# Tuning a nanobody against the Synergistales protease Prp

The site on this ribosomal processing cysteine protease mixes nonpolar side chains with acidic residues and loop backbone. A binder has to cover the greasy parts without stranding polar groups that would otherwise bond to water.

Target sequence: MTEISVGLKDGKKVALVAAGHTGFSGRGSDVVCAGVSALVQALFYGFQEVLKEKGLRSAIDGEKTKMSLDWSACPSQAGDVIAETVIGSLKEIARVYPDHVRILEVHVNELDF

Starting nanobody (VHH): QVQLQESGGGLVQAGGSLRLSCAVSGSIGIDTLMDWYRQAPGKQRELVASLFGPTLINYADSVKGRFTITRDNAKNTVYLQMNSLKPEDTAVYYCHAARMFSASPDDEPHYWGQGTQVTVSS

Backbone model:
Amino acid sequence: MTEISVGLKDGKKVALVAAGHTGFSGRGSDVVCAGVSALVQALFYGFQEVLKEKGLRSAIDGEKTKMSLDWSACPSQAGDVIAETVIGSLKEIARVYPDHVRILEVHVNELDF
Amino acid sequence: QVQLQESGGGLVQAGGSLRLSCAVSGSIGIDTLMDWYRQAPGKQRELVASLFGPTLINYADSVKGRFTITRDNAKNTVYLQMNSLKPEDTAVYYCHAARMFSASPDDEPHYWGQGTQVTVSS
């Protein structure tokens, strides 16, 4: 089960923590892993490469198969569009594959970075 | 089914440069995190650099600005370019791969290389 926790502050999406089991998965789950991976990478790309944000914070823990992105210090309308687009797309994957992906929205202070 | 083989280690003077290579045998996809760890004698293994896709890259604070992780998809190889080396960088360097966001609890989670020694003389 891949769990995606979206951090909220003042009604806006400001952070994301993605964690799950690592390594090879059984038949059928490779598509979900690839899709989630591509969307998480696109979220990072949008803030870092397209918007050139300097206040973006990220972390990767390869041994725990956990990664996070925190854009709370870089508020912008363009950032909101990127975040809503990518998180909305992740929600569509979770709707189609509810046994593989779960999305939670919590206050940003409750995220386990 | 993934195998990792490091190369490019050696002895170098402080201030020098080395490029480590991690040759990947087998198929790795967009869902695979590639990173470098290092372990000095008597110390715990520590993360050096992580690469997830073309732009999601993290570095340990101790190497930031000096080390660069890259991937050559045509050669199926991950590199660690190490510049401005310090004696404190002396360690065995390990290539590591993890498949991210798997749905199955039975998955093989991690692959490790055997390591390559880097020694930085003062």

The structures here are predictions, and every binding outcome is inferred from them rather than measured. Numbering runs sequentially along each chain, with no antibody scheme. Every swap is in the binder, and each candidate is compared with the parent sequence, meaning the best design so far.

1. The binder bearing S102V and S104T in CDR3 is predicted to engage the target about as tightly as the parent sequence. Both serines only graze the target, as do their replacements, which may explain the indifference. Neither swap is kept.

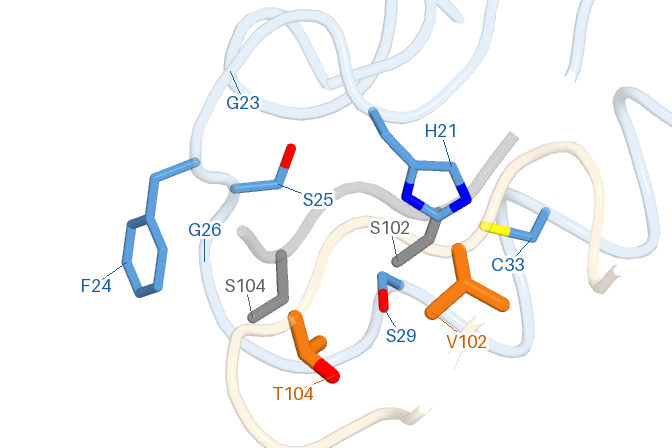
S102V and S104T near target His21, Ser29 and Cys33, with old side chains gray, new ones orange and target residues blue. These views use one predicted model apiece and draw its polar contacts as dashes; a bond that most other predictions lack is treated as absent in the text.

2. The model says A103S with S104H leaves the interface about as strong. Ser103 trades alanine's backbone bond to target Met1 for hydrogen bonds to Ser25 and Ser29, while binder His104 stays peripheral. It looks like an even exchange, and the parent sequence stands.

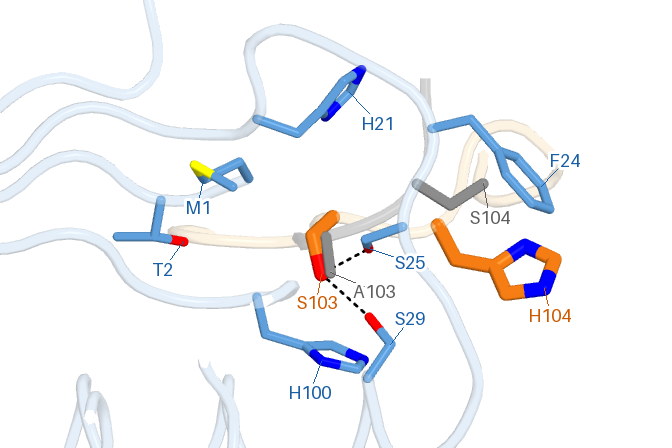
A103S and S104H beside target Met1, Ser25 and Ser29.

3. Relative to the parent sequence, R99K with F101S seems to disfavor the modelled complex. In CDR3, Lys99 loses arginine's salt bridge to target Asp30. Phe101 had nestled among target Thr2, Ala18, Val36, Ser37, Val40 and Met67, whereas serine rests only against Cys33. Either loss could be responsible, and both swaps are dropped.

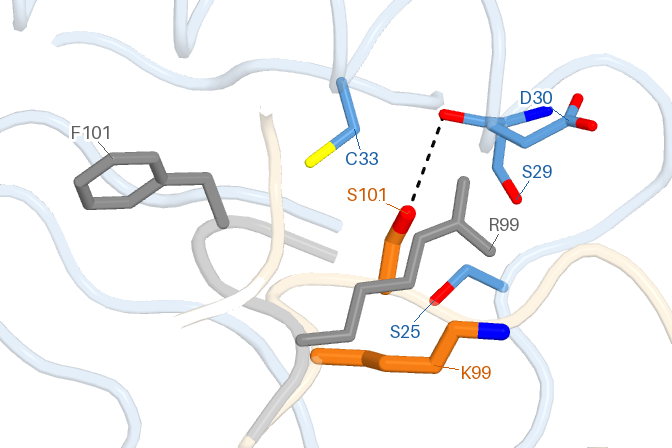
R99K and F101S near target Asp30 and Cys33, with the old binder overlaid on the new pose.

4. With A103S alone, predicted binding is about as tight as before. Serine keeps the backbone bond to target Met1 and the contact with His100, so its hydroxyl apparently adds little. Alanine stays.

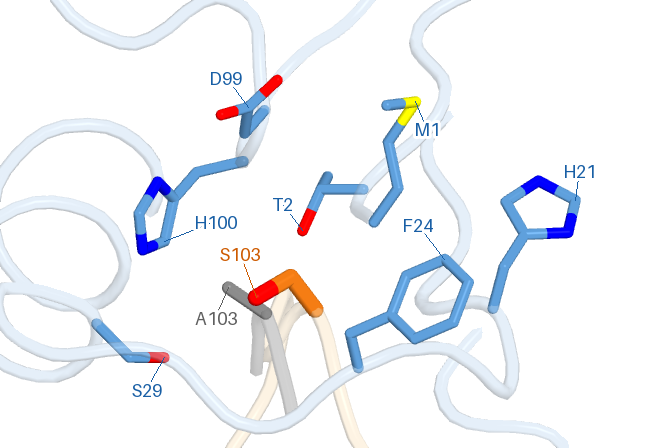
A103S beside target Met1 and His100.

5. The model says D35T with F101H weakens the interface. His101 hydrogen-bonds to target Ser37 but gives up Ala18 and Met67, and CDR1 position 35 loses a faint contact with target Gly62. A polar ring may suit this largely nonpolar pocket poorly, though the two effects cannot be separated. Neither swap is retained.

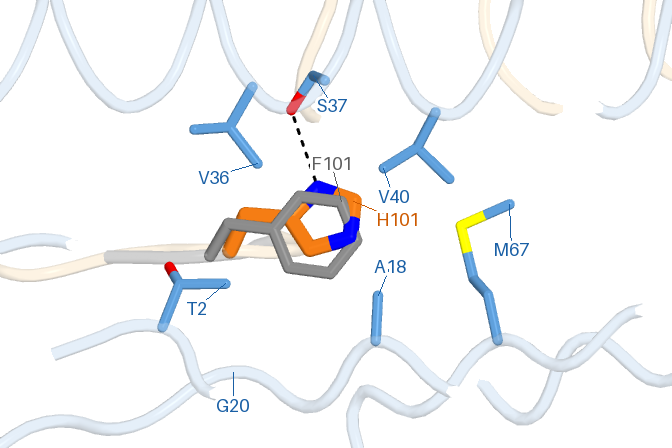
F101H among target Ala18, Val36, Ser37, Val40 and Met67.

6. F101L seems to leave predicted complex formation essentially unaffected. Leucine keeps the backbone bond to target Thr2 and lies against Ala18, Ala19, Val36 and Val40. This suggests the pocket needs hydrophobic bulk more than aromaticity. The parent sequence keeps Phe101.

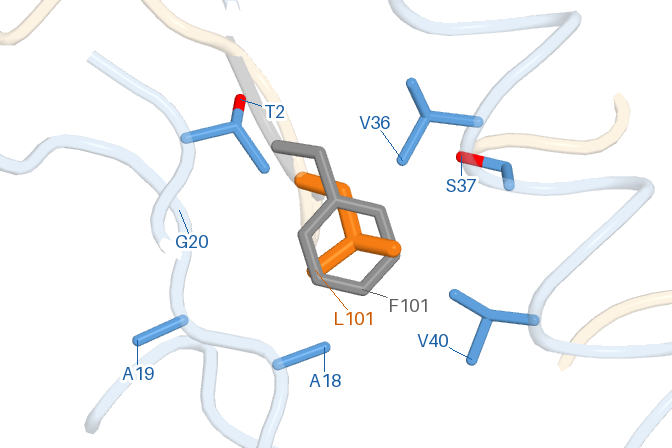
F101L among target Ala18, Ala19, Val36 and Val40.

7. The binder bearing N58K in CDR2 is predicted to engage the target more tightly. Lysine preserves the hydrogen bonds to target Ser58 and the contact with Ile60, but loses Ala59, so the contacts do not explain the gain. This candidate becomes the parent sequence.

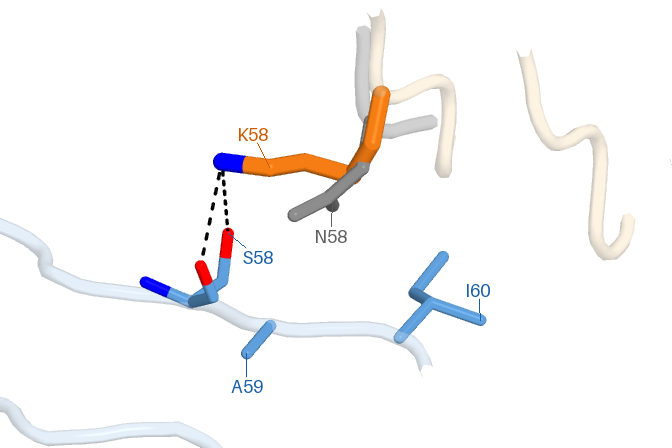
N58K beside target Ser58, Ala59 and Ile60.

8. The model says A103S leaves the new parent's interface about as strong. A hydrogen bond to target Ser29 replaces contacts with Phe24 and His100, plausibly another even trade. The swap is not adopted.

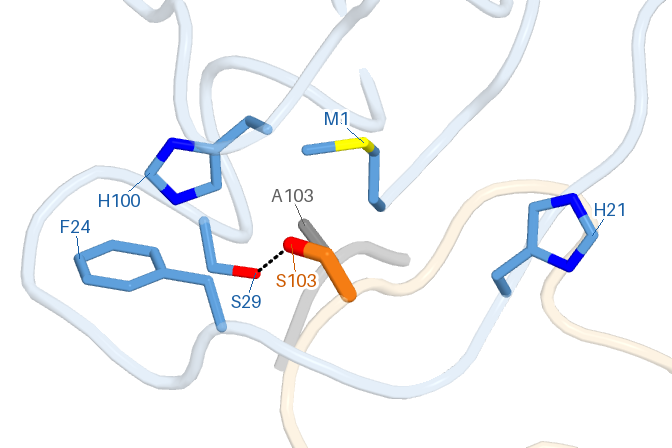
A103S near target Phe24, Ser29 and His100.

9. Relative to the parent sequence, M100Y in CDR3 is predicted to strongly disfavor complex formation. Methionine lies along target Thr65, Lys66 and Met67. Tyrosine keeps those neighbors and adds hydrogen bonds to the target backbone at Asp61, Gly62 and Lys66, but binder Phe101 loses target Met67. The rigid ring may fit poorly despite the extra bonds, and methionine stays.

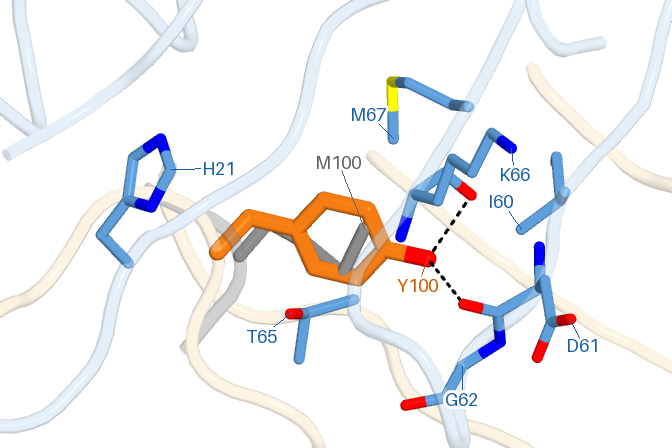
M100Y against target Asp61, Gly62, Thr65, Lys66 and Met67.

10. The candidate carrying S50L and S102R is expected to bind more tightly than the parent sequence. Leu50 in CDR2 offers target Ile60 a greasier partner than serine did. Arg102 retains a backbone bond to target His21, adds packing against His21 and Cys33, and forms a salt bridge with Asp30. Binder Asp107 also no longer sits close to that like-charged aspartate. Either swap could drive the gain, and both are carried forward.

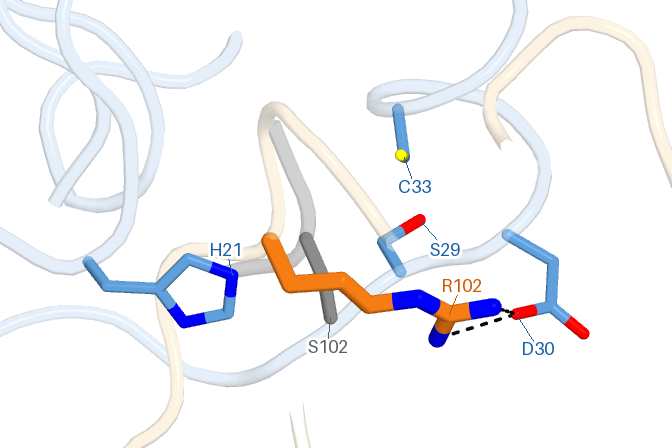
S102R near target His21, Asp30 and Cys33.

11. On this background, the model says A103S leaves interface strength about the same. The backbone bond to target Met1 and the contact with His100 persist, and added packing against Met1 brings no evident benefit. Alanine remains.

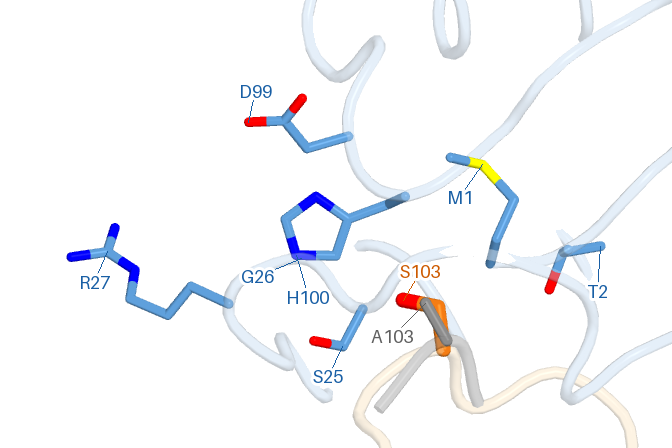
A103S near target Met1, Thr2 and His100.

12. D31N with A103S seems to disfavor the computed complex. In CDR1, Asp31 had rested against target Cys33, which asparagine only skims, while binder Ser103 leaves target Met1 and His100 for Ser29. Binder Phe101 loses its bond to target Thr2, and binder Arg102 its salt bridge, suggesting a wider shift in CDR3. The pair is discarded.

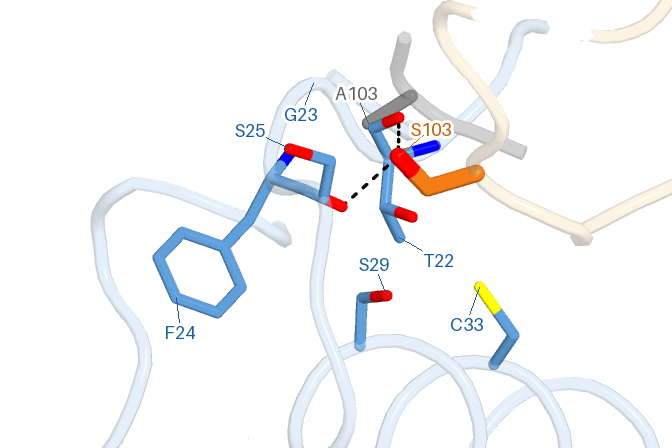
A103S near target Phe24, Ser25 and Ser29, with the old binder overlaid on the new pose.

13. The binder bearing G53P and S104H is predicted to engage the target far less tightly. Pro53 in CDR2 gains a backbone bond to target Gln41, which glycine only brushed, and binder His104 settles against target Ser25. However, binder Ile30, Asp31 and Phe101 lose interactions with target Gln41, Cys33 and Thr2, respectively. Those losses may outweigh the local gains, and neither swap is kept.

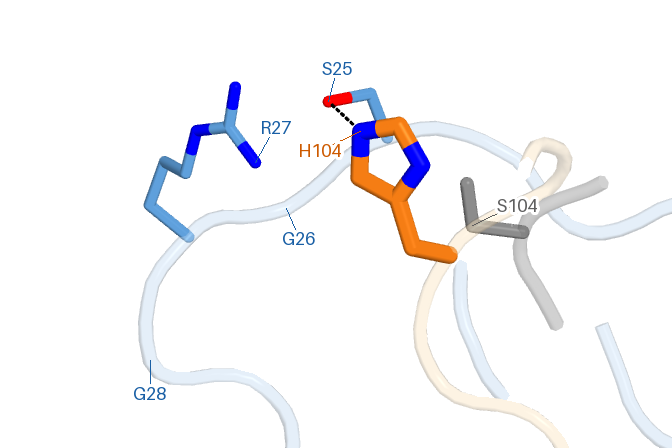
S104H beside target Ser25, Gly26, Arg27 and Gly28.

14. The model says D31N with S104H weakens the interface. His104 now meets target Phe24, but binder Asn31 has only a loose hold on target Cys33. As in candidate 12, the links from CDR3 to target Thr2 and Asp30 disappear, casting suspicion on the shared D31N. The parent sequence stands.

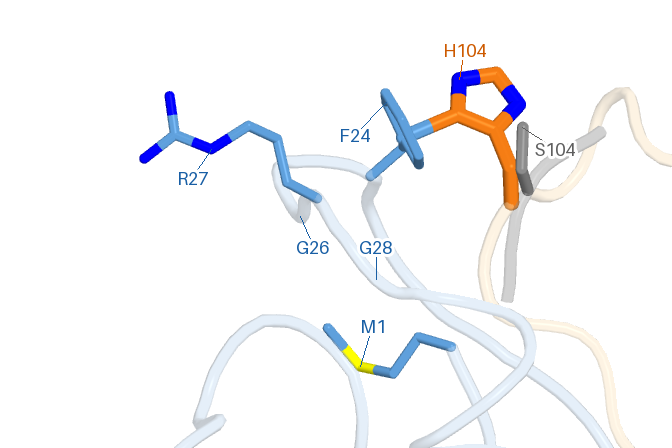
S104H near target Met1, Phe24 and Gly26.

15. Relative to the parent sequence, G53P alone is predicted to disfavor complex formation, though less severely than in candidate 13. The bond to target Gln41 appears again, while binder Ile30 loses its packing there and binder Phe101 loses its Thr2 bond and Ala18 contact. Proline's restricted backbone may alter how the nanobody seats, and glycine stays.

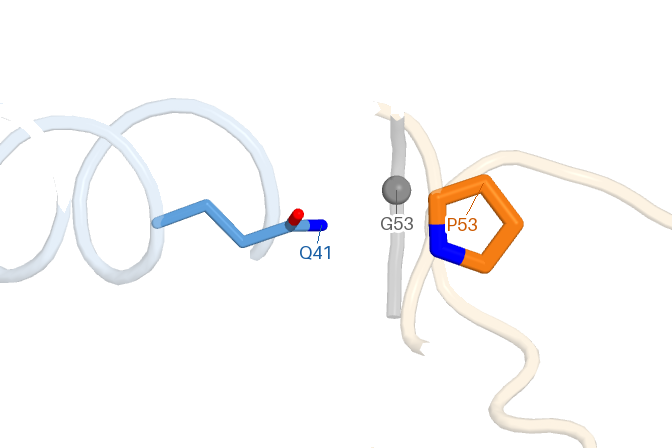
G53P beside target Gln41.

16. With D31N alone, the binder is expected to hold the target less tightly. Contact with target Cys33 fades, and binder Arg99 and Phe101 lose backbone bonds to target His21 and Thr2. Aspartate has no salt bridge to the target here, so it may instead help position the loops. The swap is dropped.

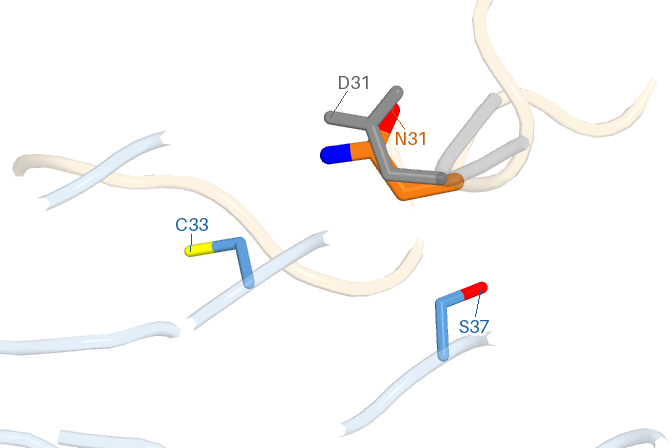
D31N near target Cys33 and Ser37.

17. The model says M100R weakens the interface. Arginine bonds to the target backbone at Asp61, Gly62 and Lys64 but abandons methionine's packing along Thr65, Lys66 and Met67. Together with M100Y, this suggests a flexible nonpolar chain is worth more here than added hydrogen bonds. Met100 is retained.

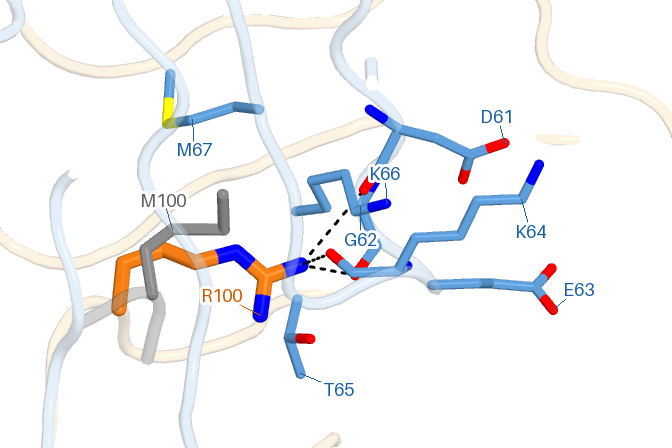
M100R along target Asp61 through Met67.

18. D35L with F52Y seems to disfavor the modelled complex. In CDR2, Tyr52 keeps phenylalanine's contacts with target Gln41 and Met67, adding Ile60 and a hydrogen bond to Ser37. Binder Leu35 loses aspartate's glancing contact with target Gly62, and framework Tyr37 parts from target Glu63. Burying a hydroxyl or disturbing the binder around position 35 could be the cost. Neither swap is adopted.

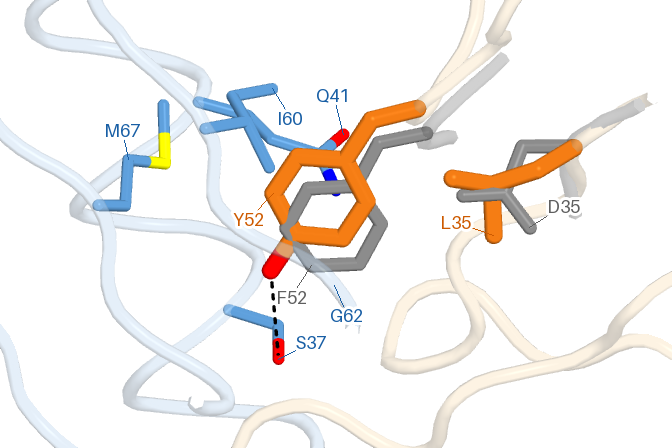
F52Y and D35L with target Ser37, Gln41, Ile60, Gly62 and Met67.

The best design overall is candidate 10, which carries N58K, S50L and S102R. It is predicted to bind far better than the starting nanobody, although its modelled interface is only moderately confident.

Final sequence: QVQLQESGGGLVQAGGSLRLSCAVSGSIGIDTLMDWYRQAPGKQRELVALLFGPTLIKYADSVKGRFTITRDNAKNTVYLQMNSLKPEDTAVYYCHAARMFRASPDDEPHYWGQGTQVTVSS

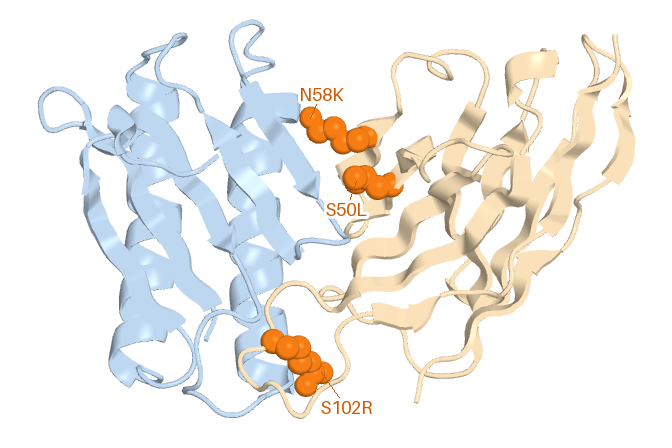
The final complex, with the target pale blue, the binder pale orange and the side chains changed by S50L, N58K and S102R as orange spheres.

So what does this target want? In CDR3, the predictions favor a sizeable hydrophobe at position 101, phenylalanine or leucine, for the pocket around target Ala18, Val36 and Val40. Beside it, they favor flexible, nonpolar Met100 along target Thr65 to Met67. They also favor binder Lys58 by target Ser58, and the pairing of binder Leu50 against target Ile60 with binder Arg102 against target Asp30, whose separate contributions are unknown.

The predictions argue for keeping binder Asp31 and Gly53, since asparagine and proline there disturb contacts well beyond their own. They argue against tyrosine or arginine at 100 and, less certainly because those swaps came paired, against polar residues at 101. Serine at 103 offers no predicted gain. A new hydrogen bond is a poor guide on this surface unless the surrounding packing and backbone bonds survive too.